The binder covers a largely helical surface on a TraR/DksA family transcriptional regulator from Kribbella. Exposed leucine, isoleucine and valine side chains lie there among glutamates and arginines, mixing greasy patches with charged ones.

Target sequence: MTTDVGRTQHASEPEARQRLEHERNSRLTQLRAIEDGAPHTEDELQPAHTASIQRVLEEIDSAGQRLAHGSYGTCKRCRRAVPVERLEILPYVALCVACQERAI

Starting binder, a 78-residue minibinder: QSERELARAFKERAEELQRRLEKAMKNGDIEELKDVIKMLADLAYAMGGNPDDPVYRKVMSLEEEGFEFIEEYKAKNQ

The predicted pose of the binder on its target:
Amino acid sequence: MTTDVGRTQHASEPEARQRLEHERNSRLTQLRAIEDGAPHTEDELQPAHTASIQRVLEEIDSAGQRLAHGSYGTCKRCRRAVPVERLEILPYVALCVACQERAI
Amino acid sequence: QSERELARAFKERAEELQRRLEKAMKNGDIEELKDVIKMLADLAYAMGGNPDDPVYRKVMSLEEEGFEFIEEYKAKNQ
Repeated sequence: MTTDVGRTQHASEPEARQRLEHERNSRLTQLRAIEDGAPHTEDELQPAHTASIQRVLEEIDSAGQRLAHGSYGTCKRCRRAVPVERLEILPYVALCVACQERAI
Repeated sequence: QSERELARAFKERAEELQRRLEKAMKNGDIEELKDVIKMLADLAYAMGGNPDDPVYRKVMSLEEEGFEFIEEYKAKNQ
């Protein structure tokens, strides 16, 4: 089926996998820079920042599993589609913004 | 470090990102806007996702505002 002009295409599995790999490499680079004693902007937040990077890496792995199992792109909490714009920028998210805001 | 000092640092970071977000939207700088949205998402993770924290709610609201701007921008320029 040809795509309609003006219709937003959903991320395909290869595109989503590529975005996830890009994010993983970026986060690993960030961790390496922290371990190498990179400049200390935001020293007060560095432990929390390191923890958040590690959590994002876990979310990336989980998103890869959702791709493999065919559930990628649906909110784990409300089951509605996660907007394409959100997945393009944050490919590892499991929740829509509303459900993320109510995080448990 | 104390919980108060960490909370103050989170608030200051959120205010900095708010200023960057607003400037990117004013200038139509979509690539900077995407970068700031990612930084807001990272900050939300770093804060632990407490929905009763007004700074956390502000961070999530800014993230949503950024996404809405991008959607409107694409609709008008596509």

None of these binders has been made or assayed, so all structures and effects on binding are computed. Each trial modifies the best design so far and is compared with it.

## Position 64

What happens when Glu64Arg reverses a charge on the binder's third helix? The replacement is predicted to be beneficial and is carried forward. Like the glutamate, the arginine rests against the target's Val97, but it also forms a salt bridge with the target's Glu101. Pairing with this acidic neighbor probably explains the gain.

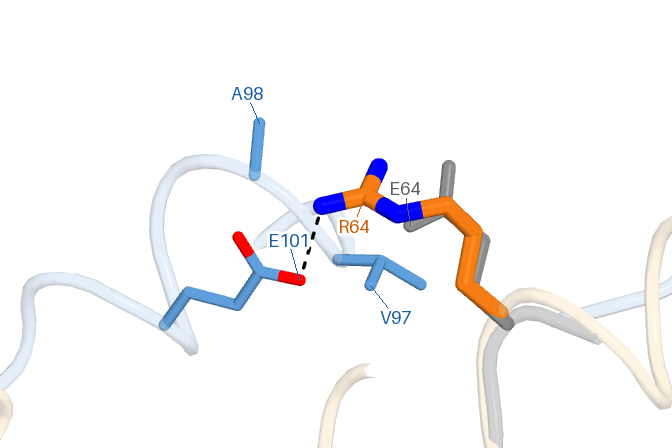
Glu64Arg, with the old side chain in gray, the new one in orange, and the target's Val97, Ala98 and Glu101 in blue. In every panel, a dashed line is a polar contact in that particular model; only those that persist from model to model count as bonds in the text.

## Position 38

How does Lys38Met, on the second helix, fare? It gives a poorer predicted binder and is dropped. The lysine pairs with the target's Glu23 and leans on its Ile89, while methionine only grazes these residues and Leu90. Losing both the charge pairing and the close fit is the likely cost, despite small packing gains elsewhere.

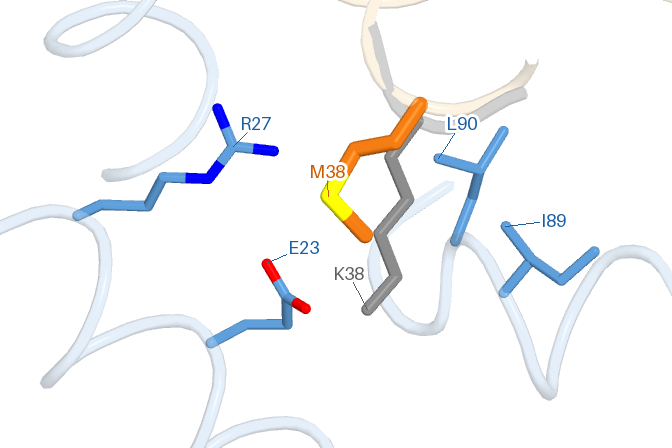
Lys38Met beside the target's Glu23, Arg27, Ile89 and Leu90.

## Positions 10, 51 and 64

What follows from combining Phe10Gly, Pro51Gln and Arg64Gly? The set is expected to hurt greatly and is rejected. The glycines give up the first helix's phenylalanine contact with the target's Leu45 and Ala48, and the arginine's hold on Val97 and Glu101. Gln51, in a binder loop, settles against the target's Ala103, but the binder's Ala46 and Tyr56 lose their contacts. Glycine also tends to destabilize helices, so several causes are plausible.

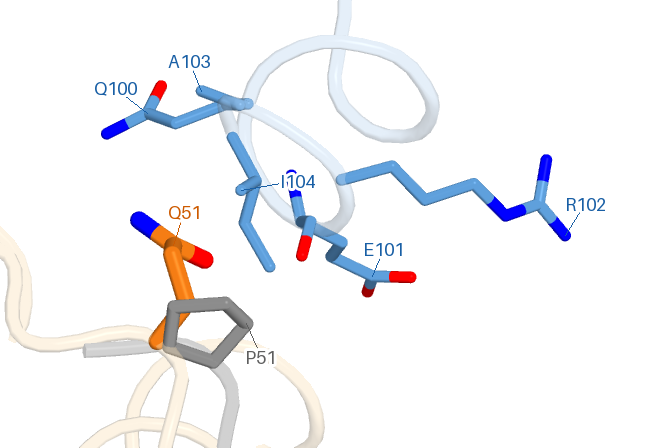
Pro51Gln near the target's stretch from Gln100 to Ile104.

## Position 63

Does Glu63Met, on the third helix, make a difference? It is predicted to be neutral and is not kept. A salt bridge with the target's Arg86 gives way to glancing contact with Arg86 and Leu90, while the binder's Tyr45 gains a backbone hydrogen bond to the target's Arg55. Either these changes offset each other or the bridge contributes little.

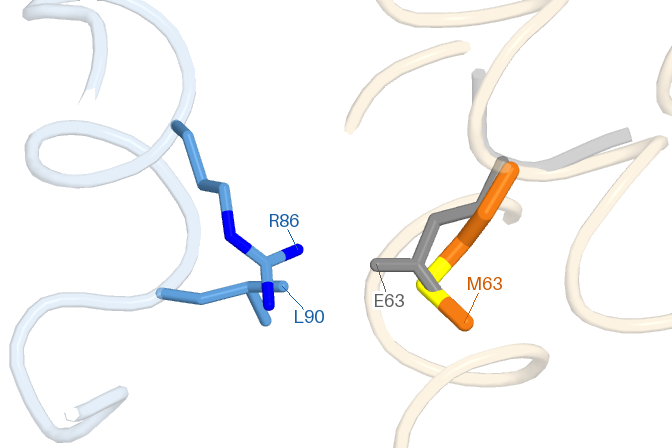
Glu63Met with the target's Arg86 and Leu90.

## Positions 10, 46 and 56

How do Phe10Leu, Ala46Lys and Tyr56Trp work together? They are predicted to be deleterious, so none is adopted. Leu10 keeps the target's Leu45 but no longer reaches Ala48. Trp56 stays against the target's Glu101 but lacks tyrosine's hydrogen bond to the Gln100 backbone. Lys46, on the second helix, extends beyond the target's Ala48 to His49 and Ser52. That wider reach does not rescue the set, and no single replacement can be blamed.

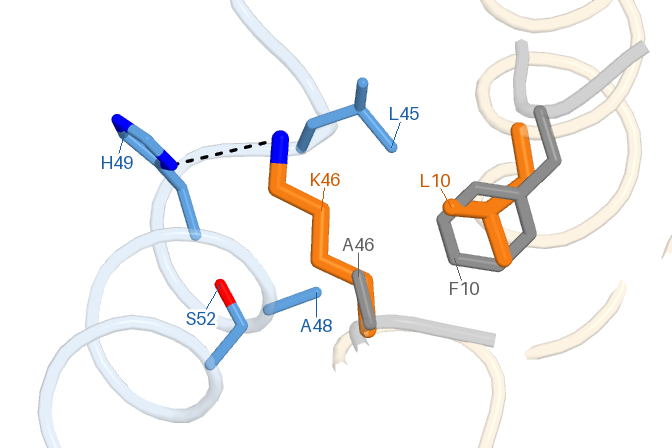
Ala46Lys and Phe10Leu facing the target's Leu45, Ala48, His49 and Ser52.

## Positions 5, 60 and 67

What is the effect of Glu5Ala, Met60Leu and Phe67Leu? Predicted binding is about the same, and the best design so far stands. Ala5 removes a negative charge near the target's Glu44, and Leu60 preserves contact with its Gln100 and Glu101. Phe67 spans the target's Glu85, Arg86, Ile89, Leu90 and Val97, whereas leucine meets only Arg86. The binder's Tyr56 also loses its contacts, while its Tyr45 and Ile70 gain some. Reduced repulsion and new packing may balance the losses.

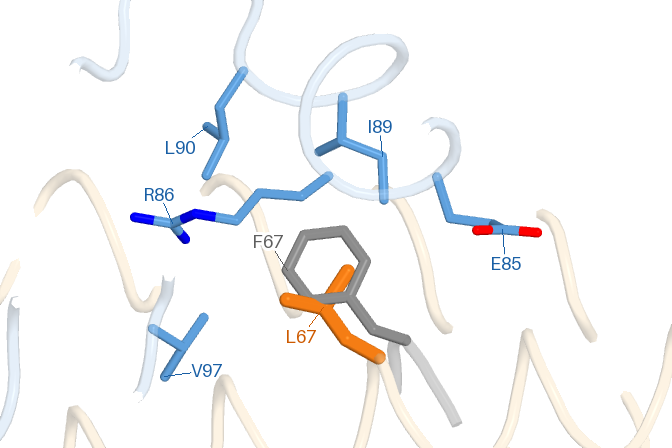
Phe67Leu among the target's Glu85, Arg86, Ile89, Leu90 and Val97.

## Position 46

What does Ala46Met do on its own? It is expected to help and joins the design. Alanine touches only the target's Ala48, but methionine lies along Leu45, Ala48, His49 and Ser52, and the binder's Ile70 gains contact with the target's Glu85. A long, uncharged side chain seems to fill this stretch well. Lysine reached much of it too, but its accompanying replacements prevent a direct comparison.

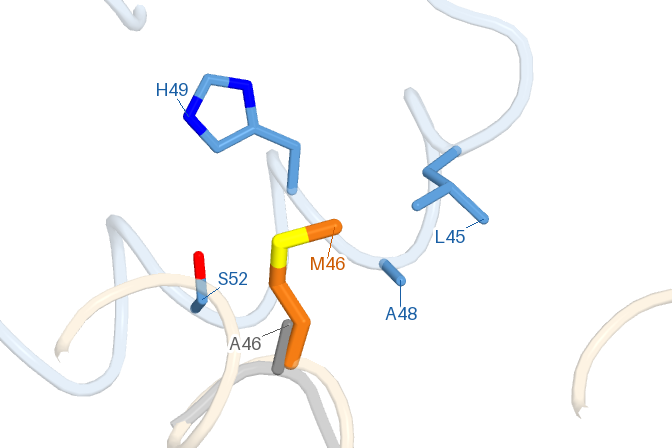
Ala46Met alongside the target's Leu45, Ala48, His49 and Ser52.

## Position 68

How does the design respond to Glu68Lys on the third helix? The charge reversal is predicted to be neutral and is set aside. The binder's Ala9 picks up contact with the target's Glu44, but neither side chain at position 68 consistently touches the target. In this setting, the new charge apparently has no partner.

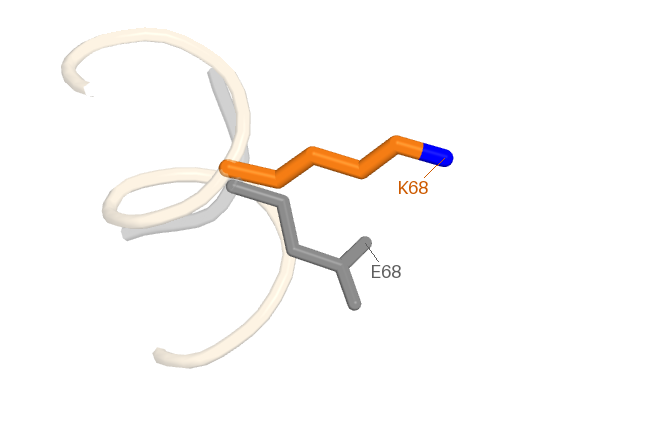
Glu68Lys, with no target residue near enough to be drawn.

## Positions 13, 38, 42 and 70

What comes of Arg13Asn, Lys38Gln, Asp42Ser and Ile70Ala together? The result is a much poorer predicted binder, which is discarded. Gln38 hydrogen-bonds to the target's Glu23 and the Ile89 backbone. Ser42 trades a salt bridge with the target's Arg27 for a hydrogen bond, and adds a backbone hydrogen bond to Ser52. Meanwhile, Asn13 scarcely reaches the target's Leu45, Ala70 leaves its Glu85, and the binder's Met46 and Lys74 lose some packing. The new hydrogen bonds seem unable to repay the lost packing and charge pairing.

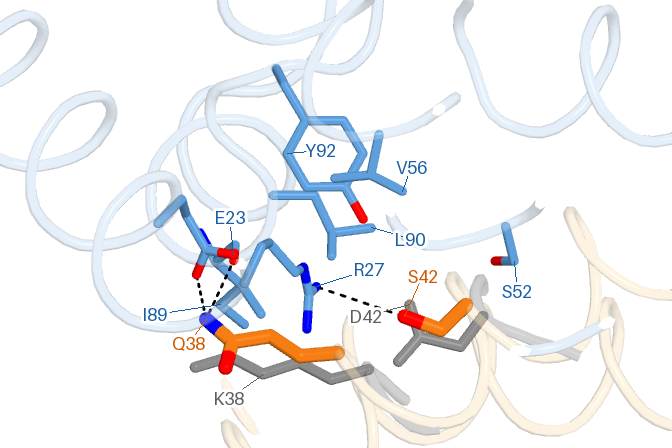
Lys38Gln and Asp42Ser near the target's Glu23, Arg27, Ser52 and Ile89.

## Position 1

Does Gln1Ser, at the binder's N-terminus, matter? It is expected neither to help nor to hurt, and glutamine stays. Neither residue makes lasting contact with the target, which fits the lack of effect.

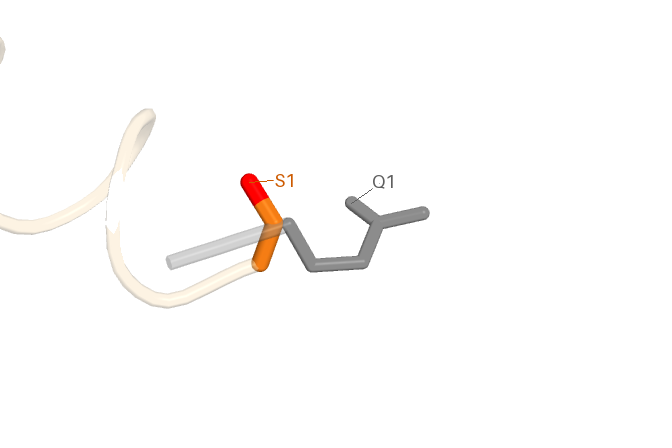
Gln1Ser, with no target residue within drawing distance.

## Positions 56, 67 and 71

Where do Tyr56Leu, Phe67Leu and Glu71Asp lead? The combination is predicted to be deleterious and is abandoned. Leu56 touches the target's Ile104 but gives up the hydrogen bond to the Gln100 backbone. Leu67 again meets only the target's Arg86, and Asp71 leaves a negative charge beside its Glu85. Contacts are lost while repulsion remains, which may explain the decline, although Phe67Leu was tolerated in an earlier combination.

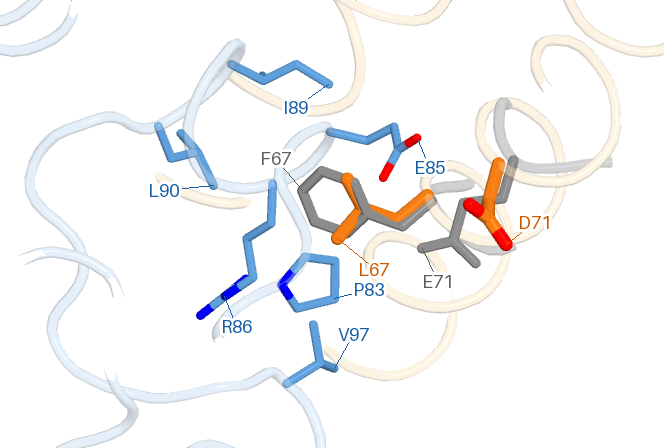
Phe67Leu and Glu71Asp opposite the target's Pro83, Glu85, Arg86, Ile89, Leu90 and Val97.

## Position 70

How does Ile70His, on the third helix, compare? It is expected to hurt, so isoleucine remains. Histidine lies against the target's Ile89 instead of Glu85, and the binder's Lys74 loses its own packing against Glu85. The more polar ring probably disturbs the fit around that glutamate, and a regained contact between the binder's Ala9 and the target's Glu44 does not compensate.

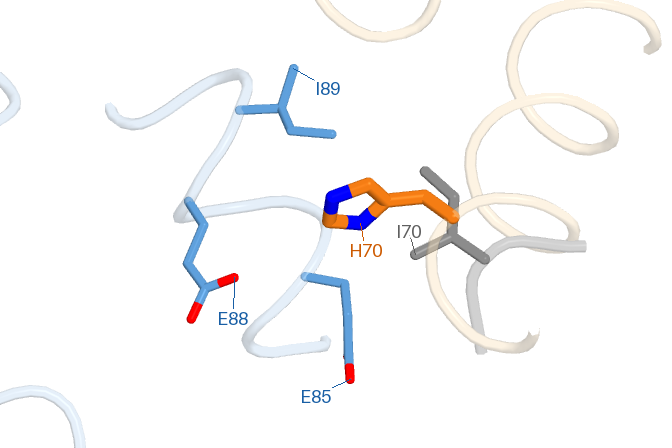
Ile70His next to the target's Glu85, Glu88 and Ile89.

## Positions 13, 41 and 74

What do Arg13Met, Ala41Ser and Lys74Arg bring? They make a better predicted binder, and all are retained. Met13 and Ser41 maintain their predecessors' contacts with the target's Leu45 and Leu90, respectively, though the binder's Met46 slips off Leu45. Lys74 pairs with the target's Glu85 alone at this stage, whereas arginine's broad charged tip bridges both Glu85 and Glu88. That is a plausible source of the gain, but the trial does not isolate it.

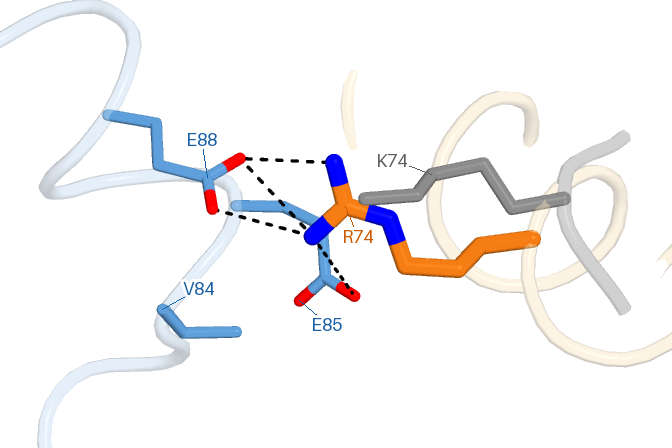
Lys74Arg with the target's Val84, Glu85 and Glu88.

## Position 74

What if Arg74Glu reverses the charge here? This is predicted to be deleterious, and arginine is kept. The salt bridges to the target's Glu85 and Glu88 vanish, and the glutamate only brushes Glu85. Because nothing else is replaced, this is good evidence that the acidic patch favors a positive partner.

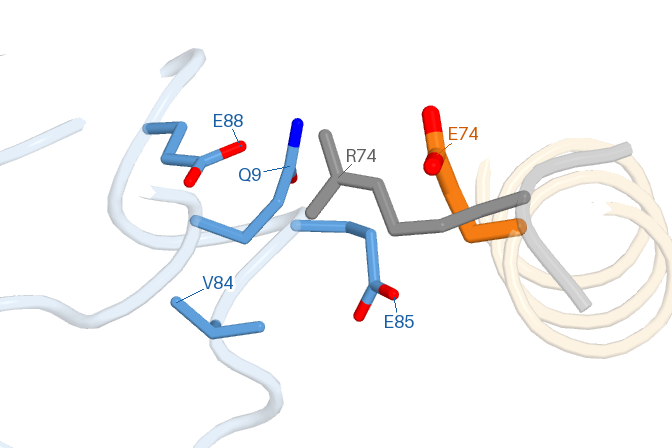
Arg74Glu near the target's Gln9, Val84, Glu85 and Glu88.

## Positions 64, 67, 68 and 71

How does the third helix take Arg64Leu, Phe67Ile, Glu68Lys and Glu71Ile? The set is predicted to be beneficial and becomes the best design so far. Leu64 nestles against the target's Val97, Gln100 and Glu101, while Lys68 touches Val97 and takes over the salt bridge to Glu101. Ile71 removes a negative charge beside the target's Glu85, keeps that contact and reaches Pro83. Ile67 meets only the target's Arg86, and the binder's Tyr56 loses its hydrogen bond, but its Arg57 and Met60 gain the target's Ile104.

The credit cannot be divided. Still, Glu68Lys found no partner when tried alone, which suggests that its role depends on its neighbors.

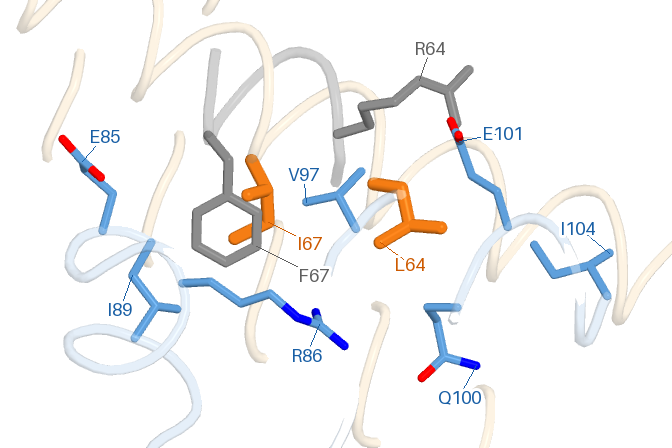
Phe67Ile and Arg64Leu against the target surface that includes Arg86, Val97, Gln100 and Glu101.

## Positions 37, 57, 63 and 68

What results from Ile37Glu, Arg57Lys, Glu63Lys and Lys68Pro? Together they are predicted to be strongly deleterious and are rejected. Glu37 sets a charge against the target's nonpolar Ile89. The other new side chains leave the interface, giving up contact with the target's Ile104 and salt bridges to its Arg86 and Glu101. The binder also sits differently, its Tyr45 losing the target's Glu59 and Tyr92. Proline may distort the third helix, and Lys63 may be repelled by Arg86, but these effects cannot be separated.

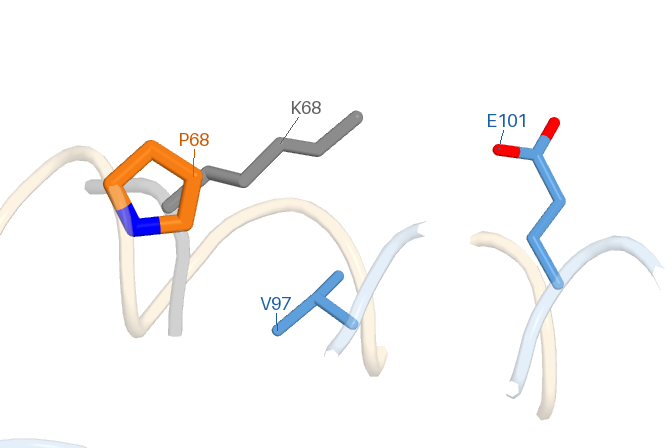
Lys68Pro with the target's Val97 and Glu101.

## What the predictions favor

The best design overall comes from the trial combining Arg64Leu, Phe67Ile, Glu68Lys and Glu71Ile, and it also carries Arg13Met, Ala41Ser, Ala46Met and Lys74Arg. It is a far better predicted binder than the starting design, with a confidently modelled interface.

Final binder: QSERELARAFKEMAEELQRRLEKAMKNGDIEELKDVIKMLSDLAYMMGGNPDDPVYRKVMSLELEGIKFIIEYRAKNQ

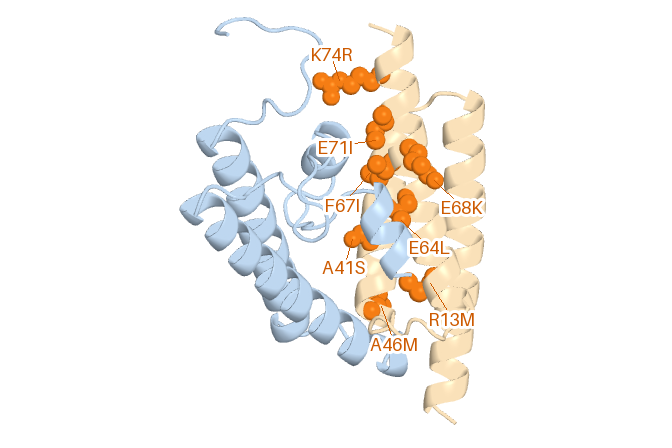
The final complex, with the target in pale blue, the binder in pale orange, and side chains that differ from the start as orange spheres.

The predictions favor nonpolar coverage along the target's helices. The binder's Leu6, Ala9 and Phe10 gather around the target's Leu45, and a long, uncharged Met46 covers Ala48, His49 and Ser52. The binder's Tyr45, never replaced, spans the target from Ser52 to Glu59 and reaches Tyr92, to which the binder's Ser41 hydrogen-bonds. Ile37 and the lysines at binder positions 34 and 38 surround the target's Ile89. On the third helix, Met60 and Leu64 cover the target's Val97 to Ile104 region, while Ile70 and Ile71 lie against its Glu85. Position 67 need not be aromatic when its neighbors suit.

They also favor complementary charges: a positive residue at binder position 74 for the target's Glu85 and Glu88, and one at 64 or 68 for its Glu101. The binder's Asp42 and Glu63 pair with the target's Arg27 and Arg86, although Glu63 appears replaceable.

The clearest things to avoid, each predicted to hurt on its own, are methionine at binder position 38, histidine at 70 and glutamate at 74. Combinations that put glycine or proline into the interface helices, or exchange packing and salt bridges for hydrogen bonds from smaller side chains, are expected to do considerable harm.